Side-chain swaps in a minibinder against a DUF3718 protein

The target was a DUF3718 domain-containing protein from Gammaproteobacteria, possibly a single domain of it. Its site was a surface of helices and connecting loops that mixed nonpolar, polar and charged residues.

Target sequence: MIKPIMGMMFLSATSVVNATEHDRMTRYCTAHADMTSTVFGLRKVEGVSLASFISQVEASGKNLNSNTRYFFTHAYNVPIKYSKKQVFDSAYELCFSSYDSLVAKK

Starting 87-residue minibinder: MSALEKLKSIAKRAGESGFDNIDAYIKEVRETFPEEFKGKSKAEIAITLIFFYEIEKLSKNDDADDDFSRDAISIRDAFFEKFLKNQ

Here is the predicted structure of the unmutated complex.
């Protein structure tokens, strides 16, 4: 009884953990890609460089973690003629392919 | 309508338009809040609109325990303290 139940719980827990981790990955990368595509719009505002953007965000003494900086930097590195959707898709793929590295060491 | 609700409304419309015309919304912020944003740069206003919009989207996710969500919330709260005291 206990061993079959634990075996089923292990398989169920493994499936739930994998589904939960994939769902976390999807939400994490969607949020970063969405913000990246939105930050991309700042390149069209006069006087808003990446350095100026980061400085303004950190002016209150809040330091951005390296993952957040990474995606803000991506927004400024993609071709300026990208559409908002192209920026989103580019950032999402970058995030998805790098997810383990992004969440392992922040 | 409160100042916070007005700012959220401007930010929502700016974000729904893709932020492609952000200069128009910067102008609207300055016209709507002449004292609150007096002396604020285009960069400060643009950043405010972006974080108010994006945080509204994040607030619908109760699993906001990742590094990005924590950063975004912290930034919004810092801007809120600077702008929207005494709602």

All structures and binding effects here, however believable, were computed rather than measured.

At the outset, the binder's third helix lay against target Met35, Thr38, Leu42 and Phe53, while its fourth reached target Tyr28, His32 and the loop around Asn65. Each candidate was made by swapping binder residues in the best design so far, initially the starting design.

The first candidate carried Ile47→Met in the third helix, where isoleucine rested against target Phe53, Gln56 and Val57. It scored below the starting design and was dropped. No reliable bound arrangement emerged, so any penalty for methionine's flexibility remained conjecture.

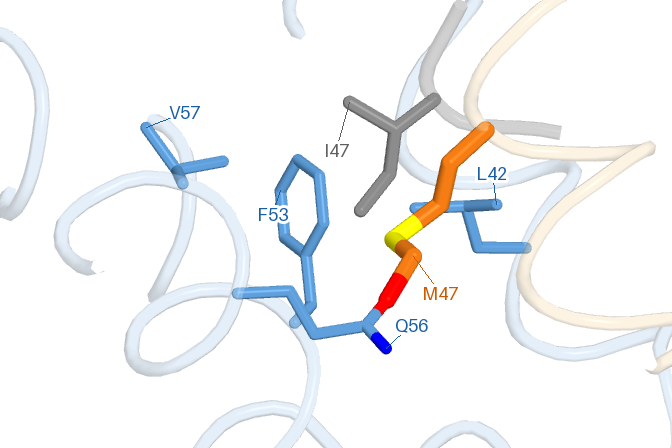
Ile47→Met is shown near target Phe53, Gln56 and Val57, with the old side chain gray, the new one orange and target residues blue. Throughout, dashed lines are the polar contacts of just the one model drawn; the text goes by what most predictions agree on, which may be fewer bonds.

Next came Asp67→Glu in the fourth helix, where aspartate hydrogen-bonded to target Tyr28, Asn65 and Asn67. The swap was predicted to diminish binding greatly. The complex could not be modelled with confidence, but these bonds may have depended on the shorter side chain.

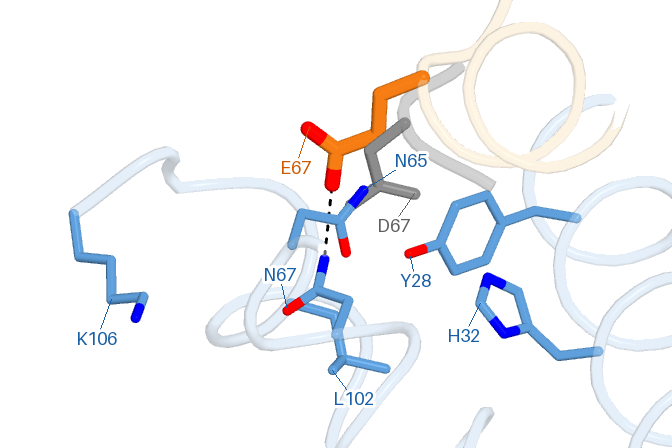
Asp67→Glu is shown with target Tyr28, His32, Asn65 and Asn67.

Ile50→Ala trimmed a third-helix residue that touched target Thr38 and Leu42. This candidate was expected to be a stronger binder and became the best design so far. Alanine kept the Leu42 contact, while binder Ile47 gained target Val48 and binder Phe51 gained target Val57. Less bulk probably let the helix settle more comfortably.

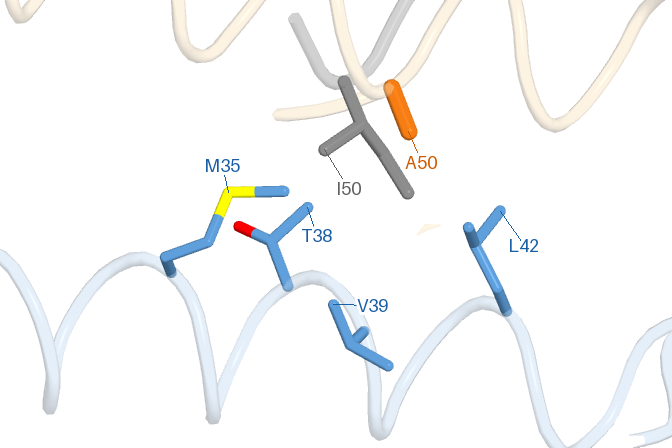
Ile50→Ala appears beside target Thr38 and Leu42.

Tyr53→Phe and Ile75→Pro came together. The third-helix tyrosine grazed target Thr38, and the fourth-helix isoleucine leaned on target Val57. The pair scored far below the best design so far and gave no dependable placement. Proline tends to break helices, making it the likelier cause, although neither swap was tested alone.

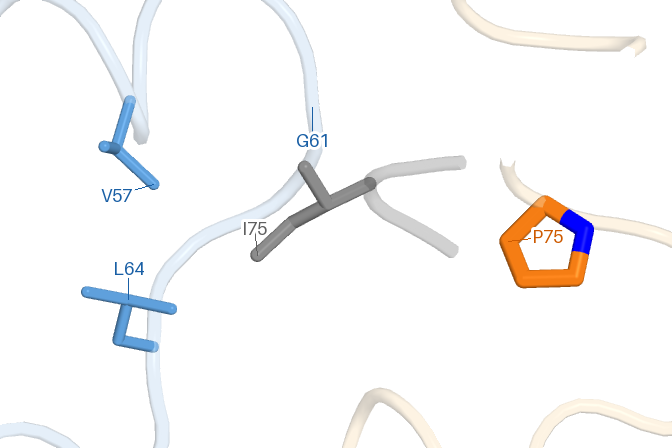
Ile75→Pro is overlaid on the earlier design's pose near target Val57, Gly61 and Leu64.

Glu44→Asp shortened a third-helix side chain lying against target Gln56. It was expected to reduce affinity. Aspartate only brushed Gln56, and binder Phe51 lost target Met35 and Phe72, suggesting that the cost arose in the nearby nonpolar packing.

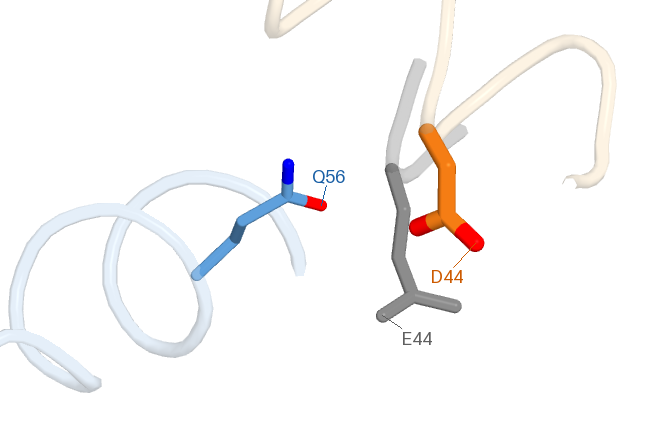
Glu44→Asp is drawn with target Gln56.

Ile47→Gln put a polar group where isoleucine now met target Val48, Phe53 and Gln56. A much weaker binder was expected. Glutamine hydrogen-bonded to target Ser52 and Gln56, but binder Phe51 lost target Met35. The new bonds apparently did not repay the cost of placing an amide in greasy surroundings.

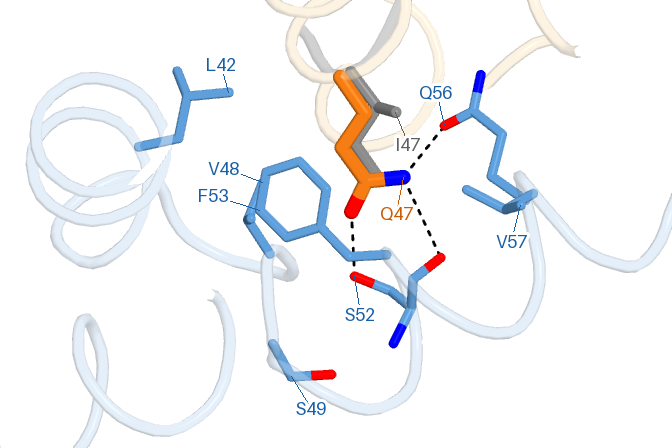
Ile47→Gln sits among target Val48, Ser52, Phe53 and Gln56.

Tyr53→Trp enlarged the ring that skimmed target Thr38. Predicted binding was essentially unchanged, and tyrosine stayed. Tryptophan made the same marginal contact, so its extra surface seemingly went unused.

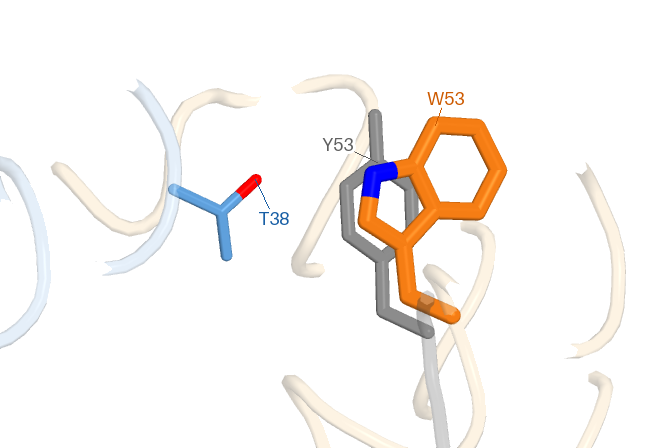
Tyr53→Trp is shown beside target Thr38.

Glu44→Asn removed the charge from the residue touching target Gln56. The candidate scored about level with the best design so far and was not kept. Asparagine had no lasting target contact, which suggested that touching Gln56 from here was dispensable.

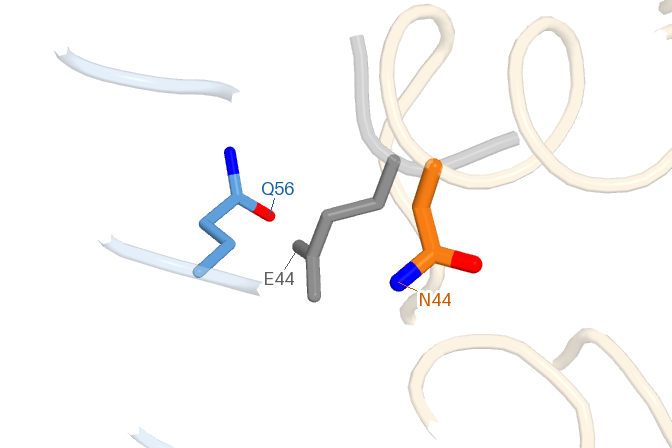
Glu44→Asn appears with target Gln56.

Phe51→Glu replaced a third-helix ring nestled among target Met35, Phe53, Val57 and Phe72. The swap was predicted to diminish binding. Of those partners glutamate retained only Val57, and binder Asp67 lost its hydrogen bond to target Tyr28. A carboxylate prefers water and was probably ill suited to this hydrophobic patch.

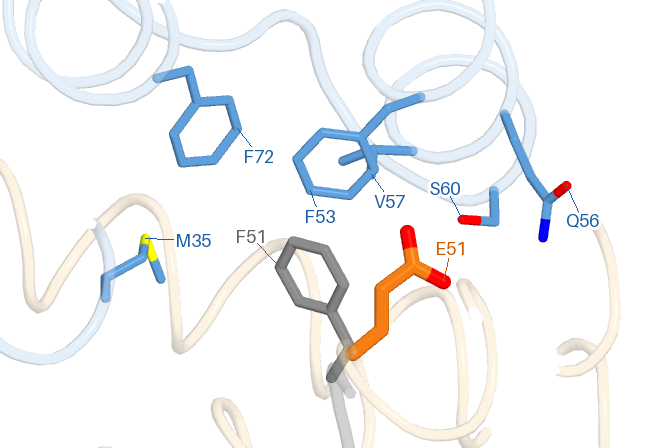
Phe51→Glu is drawn among target Met35, Phe53, Val57 and Phe72.

Gly18→Ser, at a loop position grazing target Gly41, accompanied Ala78→Val, at a fourth-helix position against target Ser60. Expected affinity hardly moved, and neither was adopted. Serine brushed target Gly41 and Lys84 while valine stayed on Ser60, so the added atoms seemed to find little to grip.

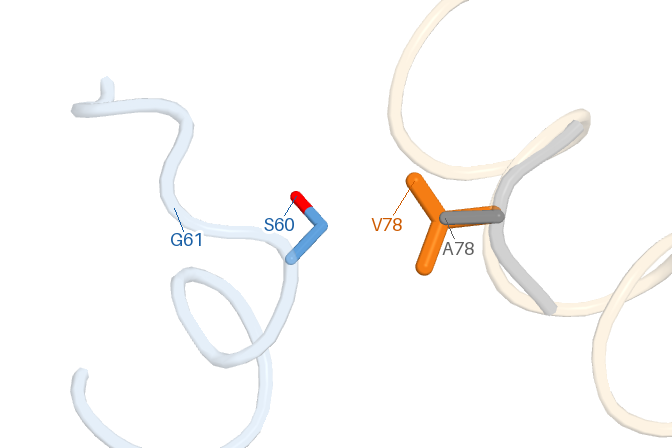
Ala78→Val is shown near target Ser60 and Gly61.

Another candidate combined Asp20→Ile, in a loop faintly touching target Lys44, with Ile47→Leu, against target Val48, Phe53 and Gln56. It scored far below the best design so far. Binder Ile20 found no steady partner, and the leucine traded target Val48 for Val57. Either the lost charge or the altered branching could have been responsible.

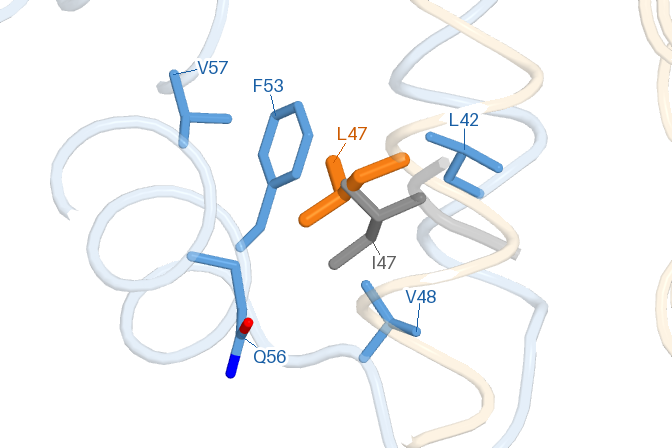
Ile47→Leu appears with target Val48, Phe53, Gln56 and Val57.

Phe68→Val shrank a fourth-helix residue contacting target Ala31, His32, Met35 and Thr68. This was predicted to boost binding and was carried forward. Valine exchanged target Thr68 for Tyr28, while binder Ile75 reached target Leu64 and binder Phe79 reached target Phe53 and Val57. Removing the ring may have let the rest of the helix lie closer.

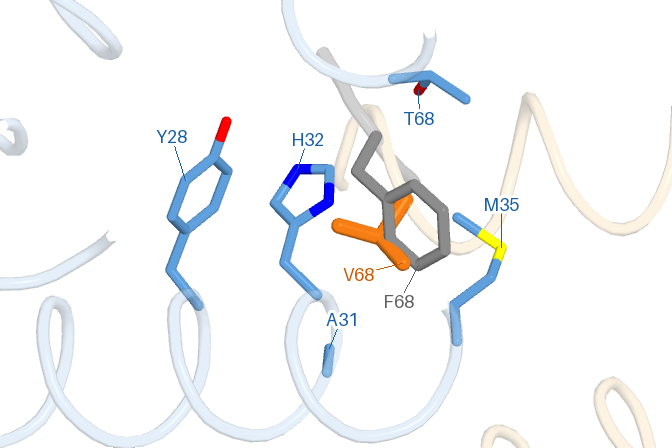
Phe68→Val sits beside target Tyr28, Ala31, His32 and Met35.

Asp67→Ser and Asp71→Trp changed two fourth-helix aspartates. The former hydrogen-bonded to target Tyr28 and His32, the latter to target Thr68 and the Asn65 backbone. Together they were expected to reduce affinity. Serine bonded to target Asn65 and tryptophan lay on target Val57 and Leu64, apparently a poor exchange for the original polar network.

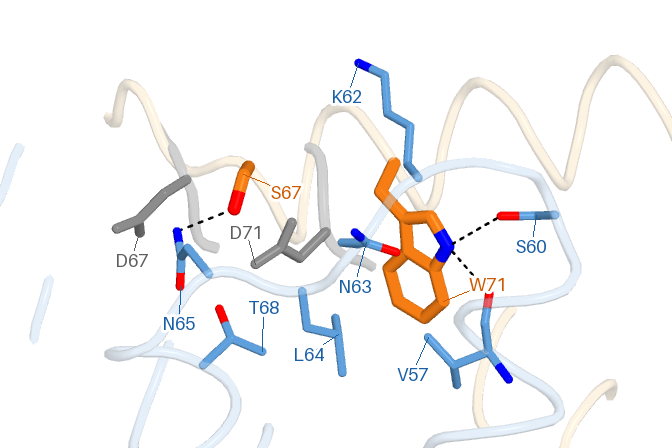
Asp71→Trp and Asp67→Ser are shown with target Val57, Leu64, Asn65 and Thr68.

Ala46→Thr, on the third helix against target Val45, was paired with Asp71→Met, again replacing the partner of target Asn65 and Thr68. The result was expected to be a far weaker binder. Threonine kept Val45, while methionine touched target Leu64 and Thr68 without hydrogen bonding. Losing those bonds was a plausible cause, though not an isolated one.

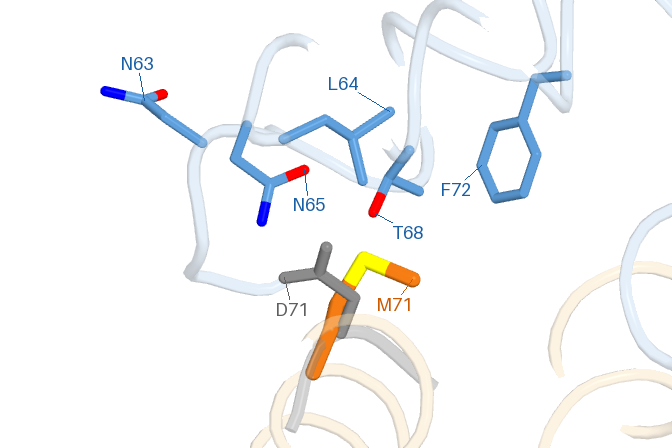
Asp71→Met is drawn near target Leu64, Asn65 and Thr68.

Asp63→Leu and Asp66→Ser altered the loop before the fourth helix, where neither aspartate then held a steady target contact. The candidate scored above the best design so far and replaced it. Leucine settled against target Arg27 and Ala31, and serine grazed Ala31. New nonpolar contact, less crowding of negative charge, or both may have helped.

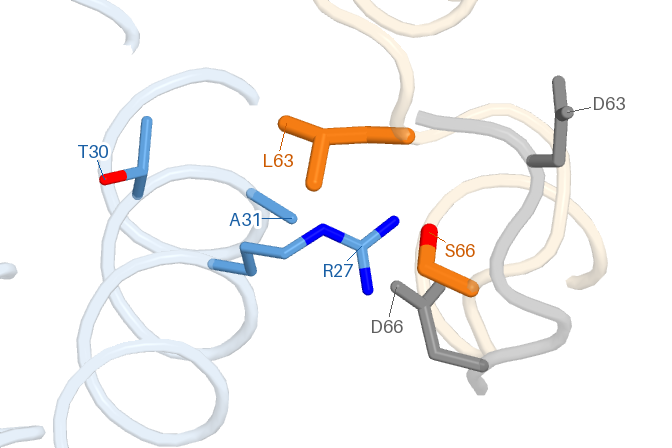
Asp63→Leu and Asp66→Ser appear near target Arg27, Thr30 and Ala31, with the old binder overlaid on the new pose.

Glu44→Gln and the fourth-helix swap Ala72→Lys changed residues in light contact with target Gln56 and Met35, respectively. They were predicted to diminish binding. Glutamine still brushed Gln56 and lysine pressed on Met35, but binder Ile47 lost target Leu42 and Val48, and binder Phe51 lost target Phe72. Disturbed central packing probably outweighed the gains.

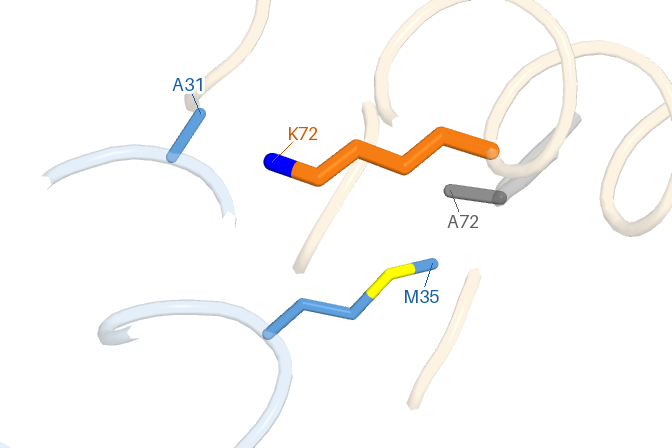
Ala72→Lys is shown with target Ala31 and Met35.

Ala50→Lys, facing target Leu42, came with Asp77→Glu, at a fourth-helix position skimming target Lys62. The pair was expected to reduce affinity sharply. Neither new residue held a contact, and the binder shifted, its Phe19 leaving target Thr38 and its Ile22 leaving target Val45. A long, charged residue may not have fitted at position 50, although the accompanying swap could have contributed.

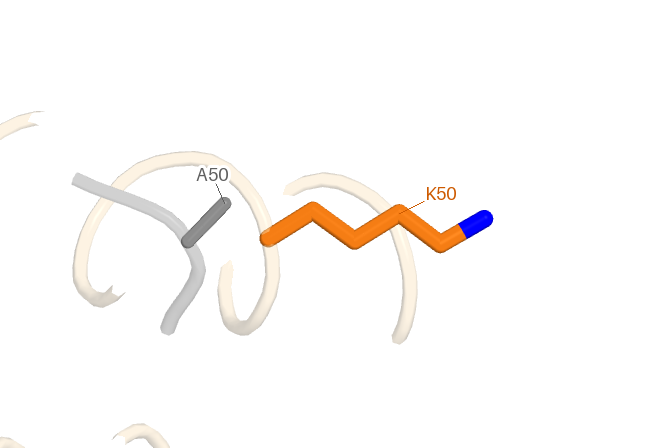
Ala50→Lys is shown with the old binder overlaid on the new pose and no target residue near enough to draw.

Ala24→Ile in the second helix and Thr48→Val in the third changed residues without stable target contacts. They were expected to enhance affinity, and both were kept. The isoleucine stayed off the interface and the valine just reached target Gln56. Elsewhere, binder Lys42 gained a salt bridge to target Glu46, and binder Glu44 a backbone hydrogen bond with target Gln56. The benefit may have been indirect and could not be assigned to either swap.

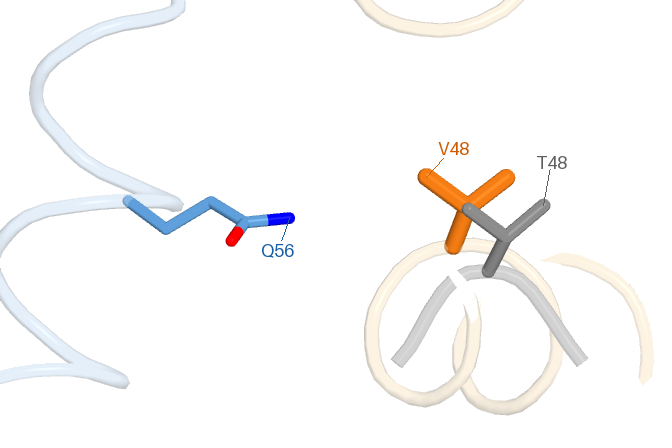
Thr48→Val appears beside target Gln56.

Ala64→Leu, at a loop position with no regular target partner, was combined with Ser74→Glu, on the fourth helix against target Lys62. The candidate scored below the best design so far. Leucine remained unengaged, and glutamate formed a salt bridge with Lys62. That pairing perhaps failed to offset binder Phe19 losing target Thr38 and binder Glu44 losing target Gln56.

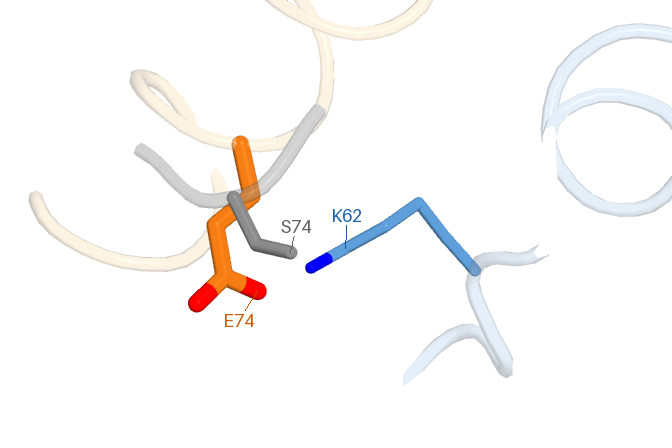
Ser74→Glu is drawn with target Lys62.

The overall best design carried Ala24→Ile, Thr48→Val, Ile50→Ala, Asp63→Leu, Asp66→Ser and Phe68→Val, and it scored far above the starting design.

Final sequence: MSALEKLKSIAKRAGESGFDNIDIYIKEVRETFPEEFKGKSKAEIAIVLAFFYEIEKLSKNDLADSDVSRDAISIRDAFFEKFLKNQ

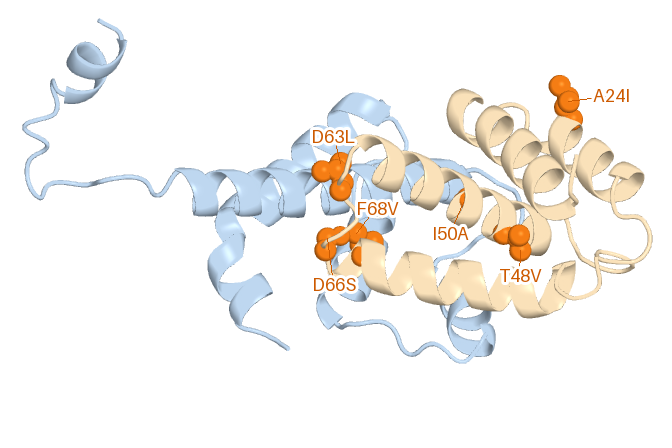
The whole final complex shows the target in pale blue and the binder in pale orange, with side chains that differ from the start as orange spheres.

Against this target, the predictions favored a nonpolar center, with binder Ile47 and Phe51 covering target Met35, Val48, Phe53, Val57 and Phe72. Nearby, they preferred small side chains: binder Ala50 against target Leu42, and binder Val68 against target Ala31, His32 and Met35. They also favored keeping binder Asp67 and Asp71 for hydrogen bonds to target Tyr28, Asn65, Asn67 and Thr68. Binder Leu63 with Ser66, and Ile24 with Val48, were supported only as pairs. Binder Glu54 bonded to target Thr38 and binder Lys57 paired with target Asp34, but neither was varied.

The predictions argued against polar or charged replacements in the nonpolar center and against lengthening binder Asp67. Less directly, they disfavored lysine at binder position 50 and proline within the fourth helix. An added hydrogen bond or salt bridge did not ensure better predicted binding when existing packing was lost along the way.